# Fitting a nanobody to a DUF6922 protein

The surface this nanobody covers is largely helical, with greasy and aromatic side chains flanked by charged ones. It belongs to a DUF6922 domain-containing protein from Bacteroidota.

Target sequence: MKPKIINSALLWEYDLETFNYKQYYKIVIERVLERGNLDEWREMVVLYSTEKILETIDWSAQLDKRDKDFSRFFLSSEFLHVTQR

Starting nanobody: QVQLVETGGGLVQAGGSLRLSCAASGSTSSLNAMGWFRQAPGKEREFVATIGLLVGNTYYADSVKGRFTISRDNGKNMVYLQMHSLKPEDTAIYYCAADRRVRLVTSRNADYWGQGTQVTVSS

In silico complex, binder last:
């Protein structure tokens, strides 16, 4: 399923007509963690499992400790999920 | 499309206090983080404090921890920097910054900047 919010503004170096969002999930997730607005974060959590997002946070060399800590915290926040407890 | 205006700068004796205000106008509903930076003569602009506009989480530069407090009003339009125990090395132009990214504003590449307000701390 192609994203509607996450687009070439965030993924400027890729040809999004052929981009494999499932295979290259780390590229997309890391970019949202680094640069995403609220709508892009909301789409990210629809596109990818919490497991893949957390895996990407742990894996990233681009995010420092502060950014990783914030990303884990915000991932569980009410602003991304209506039903999150 | 977002304008930021700082107020509250001035001259103060060492050990004194000031409160800076930043008013945001325009397309403010798109903002998710705001912060303060400062620039002393001959130095690069440096991070001071930041606040997330959704959660209210804060982060401070080590040099100001315990002395400065960042806060916001609930409407997302005003951010404040309360400064206590001011030192001569706090003398700088203080800039308000704002960003559409959810991530806190700790880098000089924020989306929007104010014109700055001068803070001068005399010994």
């Amino acid at each position: 399923m192609k994203p509607k919010i996450i687009n070439s503004a965030l993924l400027w170096e890729y040809d999004l007509e052929t981009f494999n969002y499932k295979q290259y999930y780390k590229i997309v997730i890391e970019r949202v963690l680094e640069r995403g607005n609220l709508d892009e974060w909301r789409e990210m959590v629809v596109l990818y499992s919490t497991e893949k997002i957390l895996e990407t946070i742990d894996w990233s060399a681009q995010l420092d400790k502060r950014d990783k800590d914030f990303s884990r915290f915000f991932l569980s926040s009410e602003f991304l999920h209506v039903t999150q407890r | 499309q977002v304008q930021l205006v700082e107020t509250g700068g001035g001259l103060v004796q060492a050990g004194g206090s000031l409160r800076l205000s930043c008013a945001a106008s325009g397309s403010t509903s798109s903002l998710n983080a705001m912060g303060w930076f400062r620039q002393a003569p001959g130095k690069e602009r440096e991070f001071v404090a930041t606040i997330g506009l959704l959660v209210g989480n804060t982060y401070y530069a080590d040099s100001v921890k315990g002395r400065f407090t960042i806060s916001r009003d609930n409407g997302k339009n005003m951010v404040y920097l309360q400064m206590h125990s001011l030192k001569p090395e706090d003398t700088a132009i203080y800039y308000c910054a704002a960003d559409r990214r959810v991530r806190l504003v700790t880098s000089r590449n924020a989306d929007y900047w104010g014109q700055g307000t001068q803070v001068t701390v005399s010994s």

All structures and outcomes here come from prediction, with no binding measured. Numbering runs sequentially along each chain, without an antibody scheme. Replacements are always in the nanobody, whose binding loops are CDR1, CDR2 and CDR3. Each candidate is built on and compared with the incumbent, the best design so far.

## The CDR1 edge

Problem: What follows from N to W at position 32, in CDR1?

Solution: The candidate is far inferior by the score. N32 only grazes target N37 and L38, and with tryptophan no reliable complex is predicted. The large ring may not fit this edge.

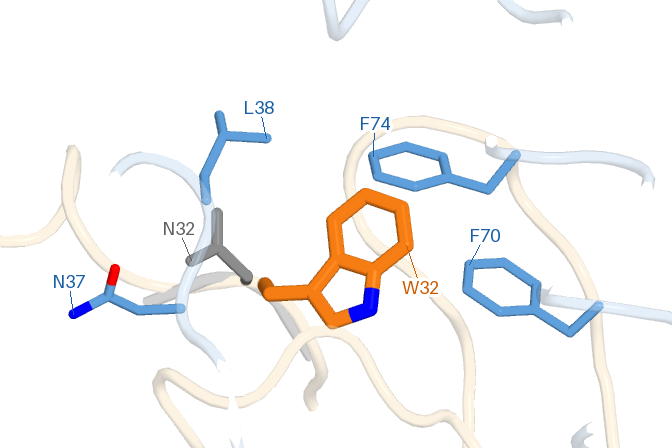
N to W at position 32 near target N37, L38, F70 and F74, with the old side chain gray, the new one orange and target residues blue. Only one of the repeated predictions is pictured each time, with dashes for its possible hydrogen bonds; only those that persist from model to model count as bonds in the text.

Problem: How does N to L at position 32 fare alongside T to S at 58, in CDR2, and R to S at 103, in CDR3?

Solution: The calculation strongly disfavors the set and finds no dependable pose. T58 has no steady contact to lose, but R103 forms a salt bridge with target D67 and a hydrogen bond to the backbone of target E34. Serine is probably too short to take its place, though the other replacements could be responsible.

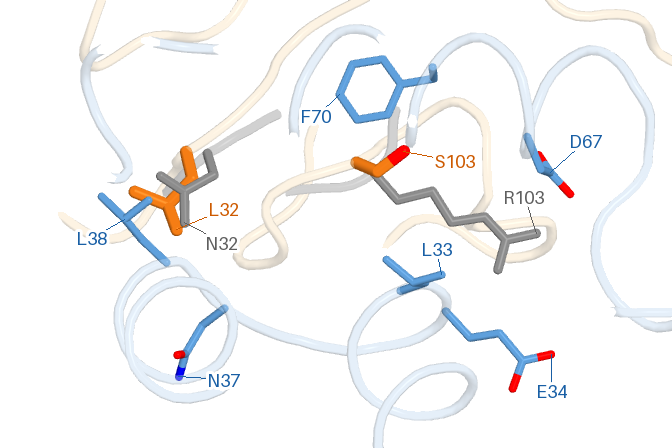
R to S at position 103 and N to L at 32, with target E34, N37, L38 and D67.

## The CDR3 contact patch

Problem: What does R to Y at position 103 do alone?

Solution: Predicted affinity decreases sharply, and the binding mode becomes uncertain. A rigid aromatic ring may be unable to lie where the flexible arginine does, against target E34 and D67.

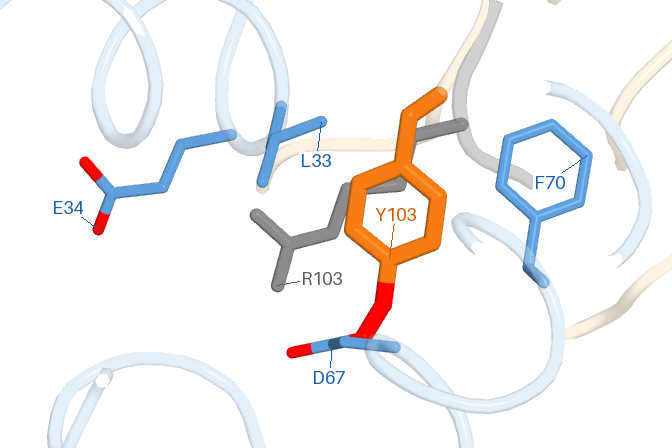
R to Y at position 103, with target L33, E34, D67 and F70.

Problem: Next door, what comes of V to Q at position 102?

Solution: Computed binding goes far down, with no trustworthy pose. V102 sits among target N37, L38, W41, F70 and F74, and its backbone hydrogen-bonds to that of target G36. Glutamine is longer and polar, a likely mismatch for this mostly hydrophobic pocket.

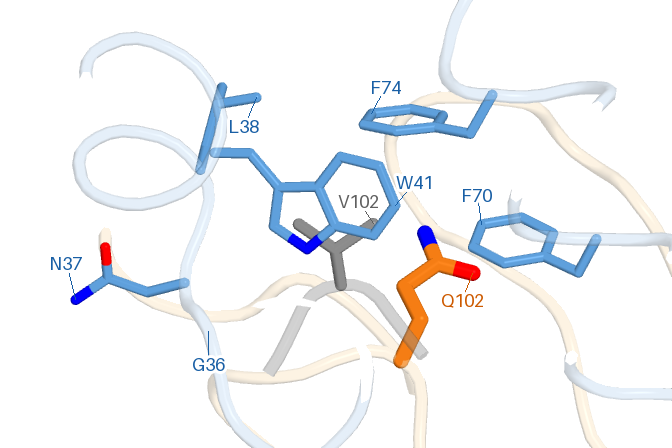
V to Q at position 102, laid onto the incumbent's pose, with target G36, L38, W41, F70 and F74.

Problem: How does the calculation treat T to N at position 106, also in CDR3?

Solution: It strongly disfavors the candidate, which it cannot place reliably. T106 rests against target R66 and hydrogen-bonds to it. Asparagine can form hydrogen bonds too, so threonine's branched shape may be what matters.

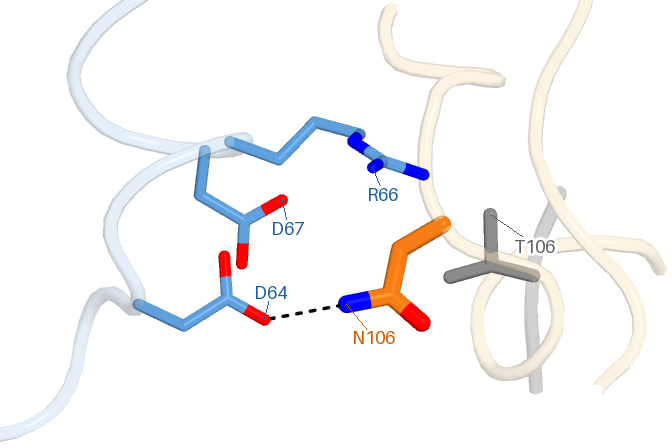
T to N at position 106, with target D64, R66 and D67.

Problem: What is the effect of R to L at position 103?

Solution: It is predicted to boost binding, and the candidate becomes the incumbent. Leucine gives up the salt bridge and the hydrogen bond to target E34, and instead lies against target D67 and F70. Nanobody V55 shifts from target F79 to F70, while nanobody Y59 loses its hydrogen bond to target R66. Since tyrosine fares poorly here, the gain plausibly comes from a nonpolar side chain of suitable size and shape.

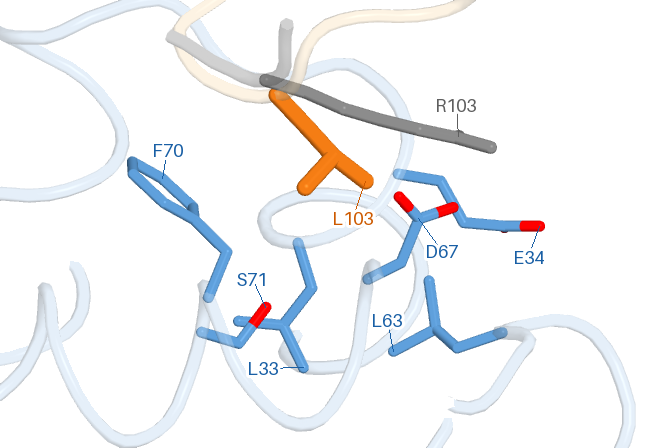
R to L at position 103, with target E34, L63, D67 and F70.

Problem: What happens with D to S at position 99, near the start of CDR3?

Solution: Predicted affinity is about unchanged, so the incumbent stays. Neither side chain makes steady contact with the target, which fits the neutral result. Elsewhere, nanobody L103 picks up target E34 and nanobody V55 lets go of target F70.

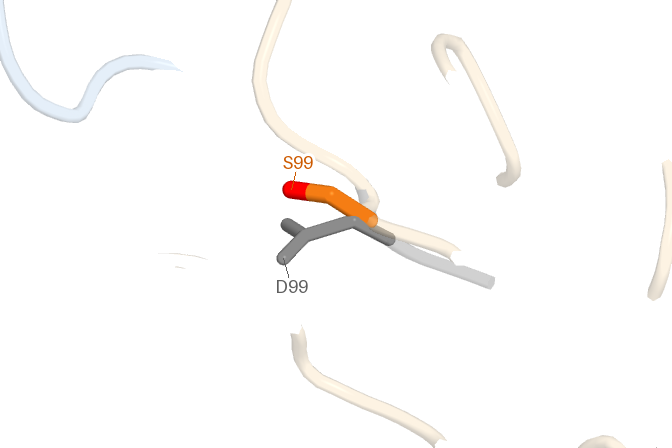
D to S at position 99, with no target residue near enough to draw.

## CDR1 and CDR2 beside the target's L38

Problem: Consider N to S at position 32, G to I at 52 and T to A at 58, the latter two in CDR2. How do they compare?

Solution: The candidate is superior by the score, and all three replacements carry forward. S32 hydrogen-bonds to the backbone of target L38. I52 nestles against target L38 and F74, where glycine had no steady contact, and A58 brushes target F73.

The pose shifts as well. Nanobody framework residue F47 meets target R66, nanobody N57 reaches target F74, and nanobody V55 returns from target F70 to F79, while nanobody L54 leaves both F74 and F79. Covering a greasy patch with isoleucine makes chemical sense, but no one replacement can claim the gain.

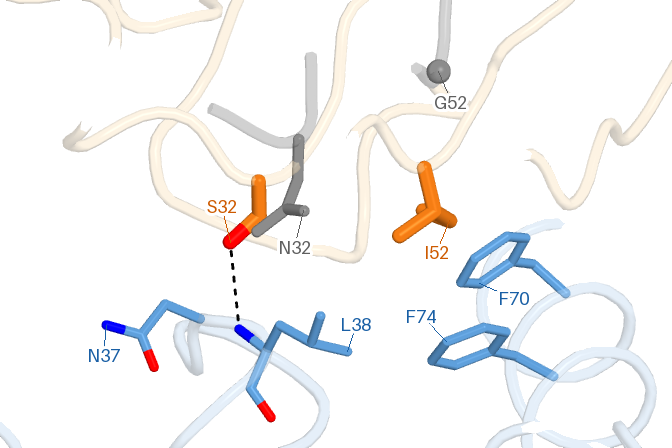
N to S at position 32 and G to I at 52, with target N37, L38, F70 and F74.

Problem: What results from S to D at position 32 with L back to R at 103?

Solution: Computed binding goes down. D32 keeps the hydrogen bond to target L38 and presses against both it and target N37. R103 recovers its salt bridge to target D67 and its hydrogen bond to target E34. These added contacts do not explain the loss, though partly burying charged groups may cost more than it returns.

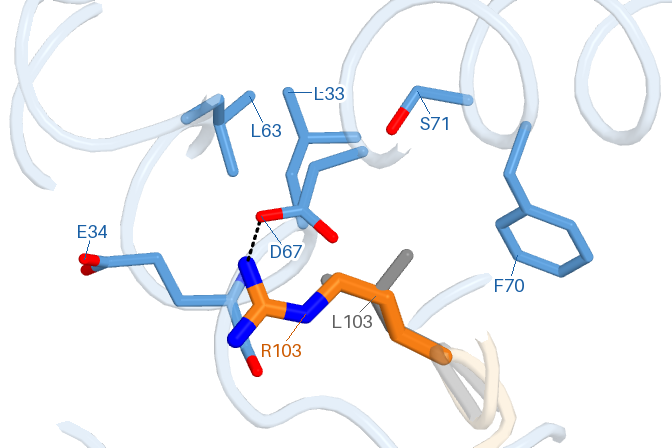
L to R at position 103, with target E34, L63, D67 and F70.

## CDR3 along the target's R66 and F70

Problem: Within CDR3, what do R to Y at position 101, V to W at 102 and T to K at 106 produce?

Solution: Predicted affinity decreases steeply, and no convincing complex emerges. In the incumbent, R101 leans on target R35, V102 fills its pocket, and T106 now only skims target D64, R66 and D67. Tryptophan could overfill the pocket and lysine could repel R66, but their effects are not separated.

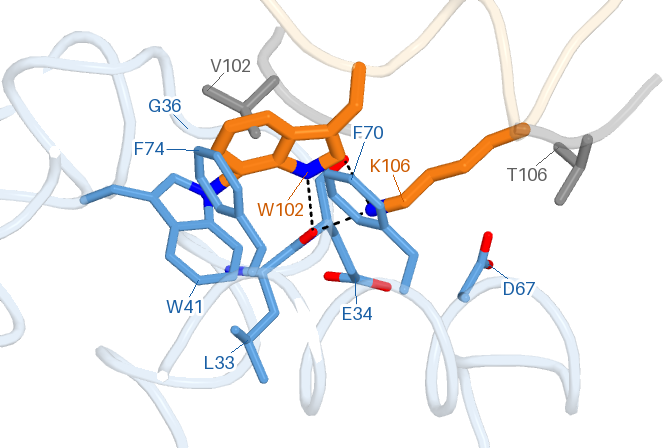
V to W at position 102 and T to K at 106, with target G36, W41, D67, F70 and F74.

Problem: How does a candidate with N to H at position 57 in CDR2, plus L to R at 103 and V to A at 105 in CDR3, perform?

Solution: It is far inferior by the score, with its placement unresolved. The incumbent's N57 touches target F74 and hydrogen-bonds to target S77, while its L103 and V105 both cover target F70. Changing those two together may leave that ring poorly covered.

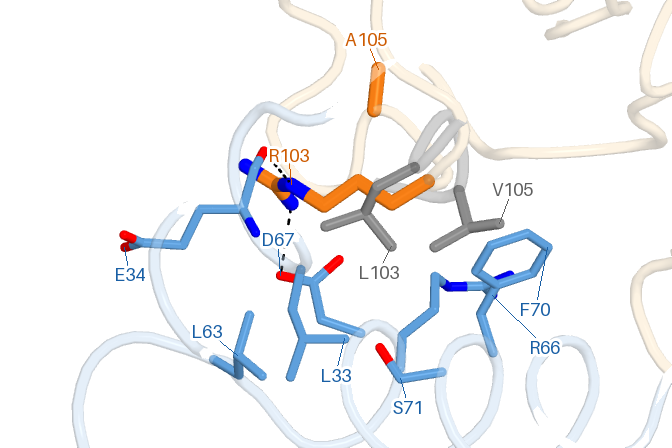
L to R at position 103 and V to A at 105, with target E34, R66, D67 and F70.

Problem: What about S to G at position 32, R to P at 100 and V to D at 105?

Solution: The set is predicted to diminish binding greatly and yields no credible pose. Glycine removes the hydroxyl at 32. Proline removes an arginine that forms a salt bridge with target E40 and hydrogen-bonds to the backbone of target R35. Aspartate puts a negative charge near target F70 and D67. Any of these could be costly.

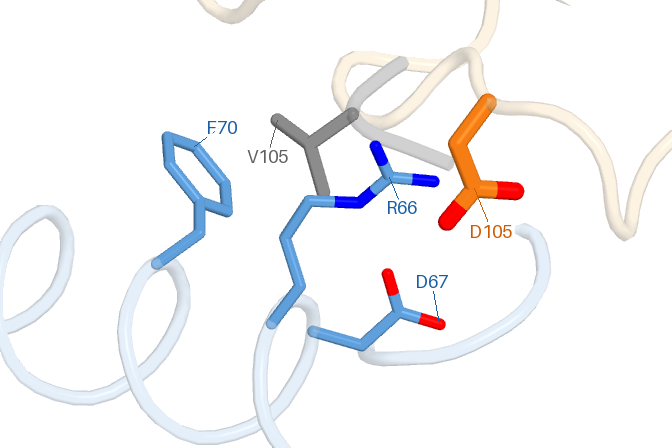
V to D at position 105, with target R66, D67 and F70.

## CDR2 and CDR3 across the aromatic face

Problem: Where does S to E at position 32, with V to L at 55 in CDR2 and R to K at 108 in CDR3, leave the design?

Solution: Computed binding goes down by a wide margin. E32 keeps the hydrogen bond to target L38, and L55 extends from target F79 to L38 and F74. However, K108 lacks arginine's salt bridge to target D67, and nanobody N57 loses target F74. Crowding from the two longer side chains may contribute, but the cause is not isolated.

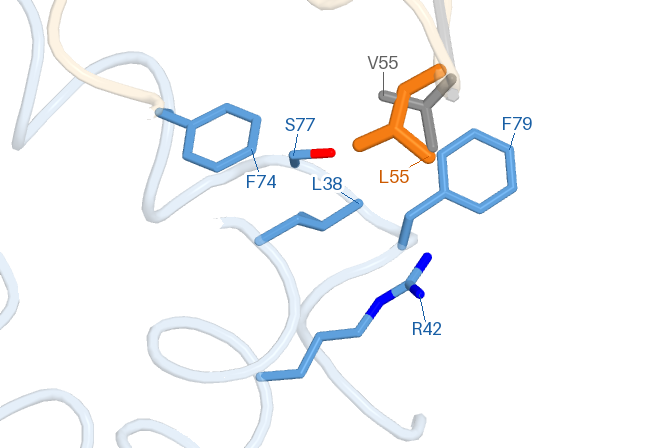
V to L at position 55, with target L38, R42, F74, S77 and F79.

Problem: What is the outcome of V to G at position 55 with V to T at 105?

Solution: The calculation favors the pair, giving a new incumbent. Threonine, shaped much like valine, stays against target R66 and F70 and adds a hydrogen bond to target D67. G55 hardly touches target F79, and nanobody L54 takes up that contact, perhaps because it has more room. Nanobody Y59 gains target D69.

Two polar links disappear, nanobody N57's to target S77 and nanobody R108's to target D67, so neither seems essential. The two replacements cannot be credited separately.

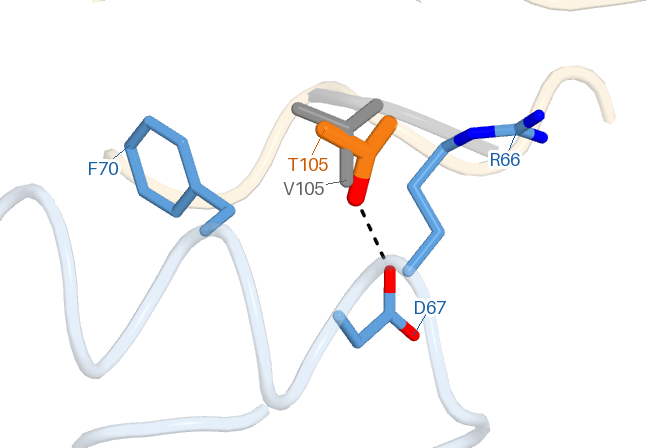
V to T at position 105, with target R66, D67 and F70.

Problem: At the same sites, how do G to S at position 55 and T to Q at 105 fare?

Solution: Predicted affinity decreases. S55 contacts target F79, and nanobody I52 gains target L38. Q105 still hydrogen-bonds to target D67 but no longer rests on target R66 or F70, suggesting that the hydrogen bond cannot substitute for a close fit.

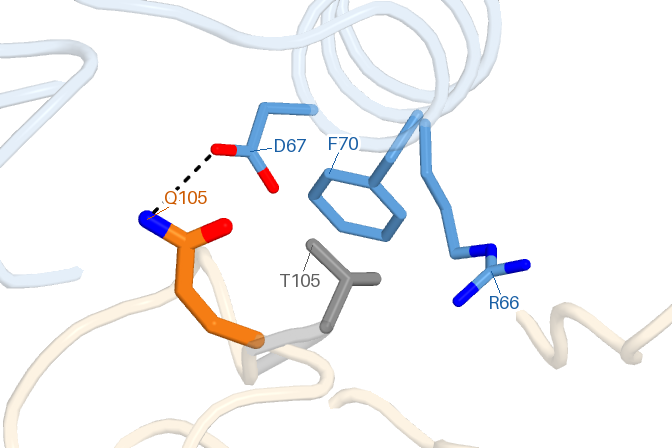
T to Q at position 105, with target R66, D67 and F70.

Problem: What does returning A to T at position 58 do alone?

Solution: The candidate is far inferior by the score. Either residue only brushes target F73, so direct contacts do not explain this. Nanobody N57 loses target F73 and nanobody Y59 loses target D69, although nanobody R108 regains its salt bridge to target D67. Alanine may help by letting its neighbors settle against the target.

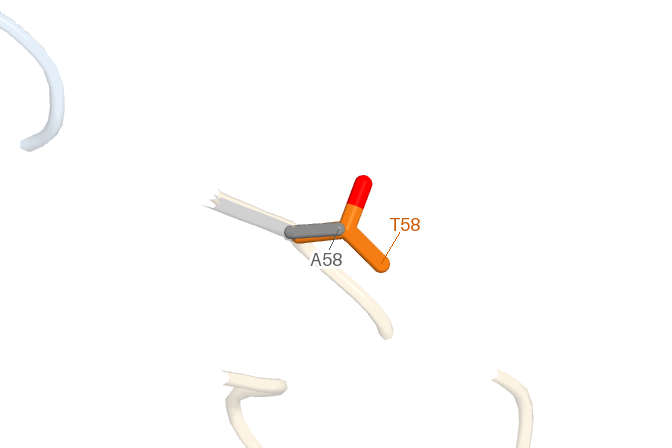
A to T at position 58, with no target residue close enough to appear.

Problem: What follows from L to N at position 54 and Y to T at 59, both in CDR2, with T to Y at 105?

Solution: The combination is predicted to diminish binding substantially. N54 keeps target L38 but loses F79, and T59 keeps target F70 but loses D69 and F73. Y105 contacts and hydrogen-bonds to target R66, leaving D67 and F70. Nanobody F47 and T50 come away from target R66 and F70, respectively. Nanobody R100 regains its links to target R35 and E40, which apparently cannot offset the exposure of the aromatic face.

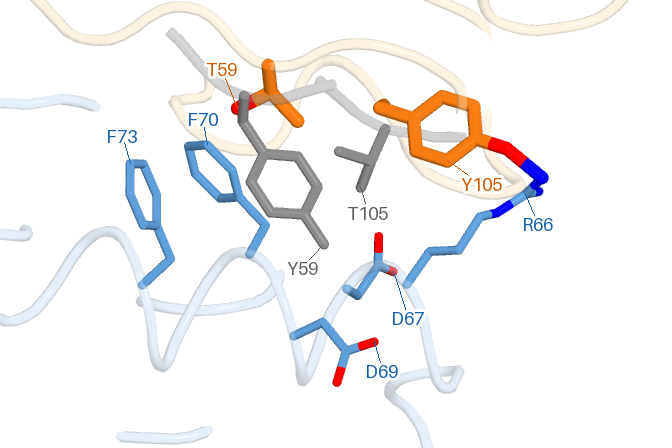
T to Y at position 105 and Y to T at 59, with target R66, D67, D69, F70 and F73.

## The whole interface

The best design carries S32, I52, G55, A58, L103 and T105. It is far superior to the start by the score, and its interface is predicted with confidence.

Final nanobody: QVQLVETGGGLVQAGGSLRLSCAASGSTSSLSAMGWFRQAPGKEREFVATIILLGGNAYYADSVKGRFTISRDNGKNMVYLQMHSLKPEDTAIYYCAADRRVLLTTSRNADYWGQGTQVTVSS

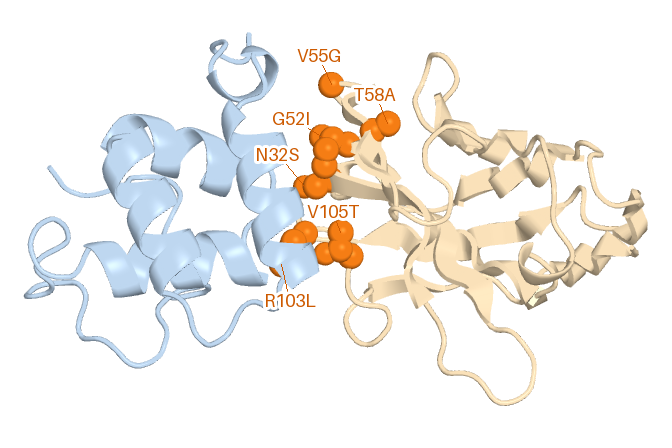
The final complex, with the target pale blue, the nanobody pale orange and side chains that differ from the start as orange spheres.

The predictions favor close cover of target L38, W41, F70, F73, F74 and F79. In CDR3, that means compact, nonpolar V102 in the pocket, with its backbone bonded to target G36, and leucine at 103 against target F70. Threonine at 105 combines contact with that ring and a hydrogen bond to target D67. In CDR2, I52, L54, N57 and Y59 spread over the remaining hydrophobic surface.

Small residues are favored around this core: serine at 32 to hydrogen-bond with the backbone of target L38, glycine at 55 and alanine at 58. Of the retained replacements, only those at 58 and 103 are tested singly.

The predictions argue against tryptophan at 32, glutamine at 102, tyrosine at 103, threonine at 58 and, in the starting design, asparagine at 106. They also discourage trading a snug fit for a salt bridge, since several candidates gain one and still lose predicted affinity.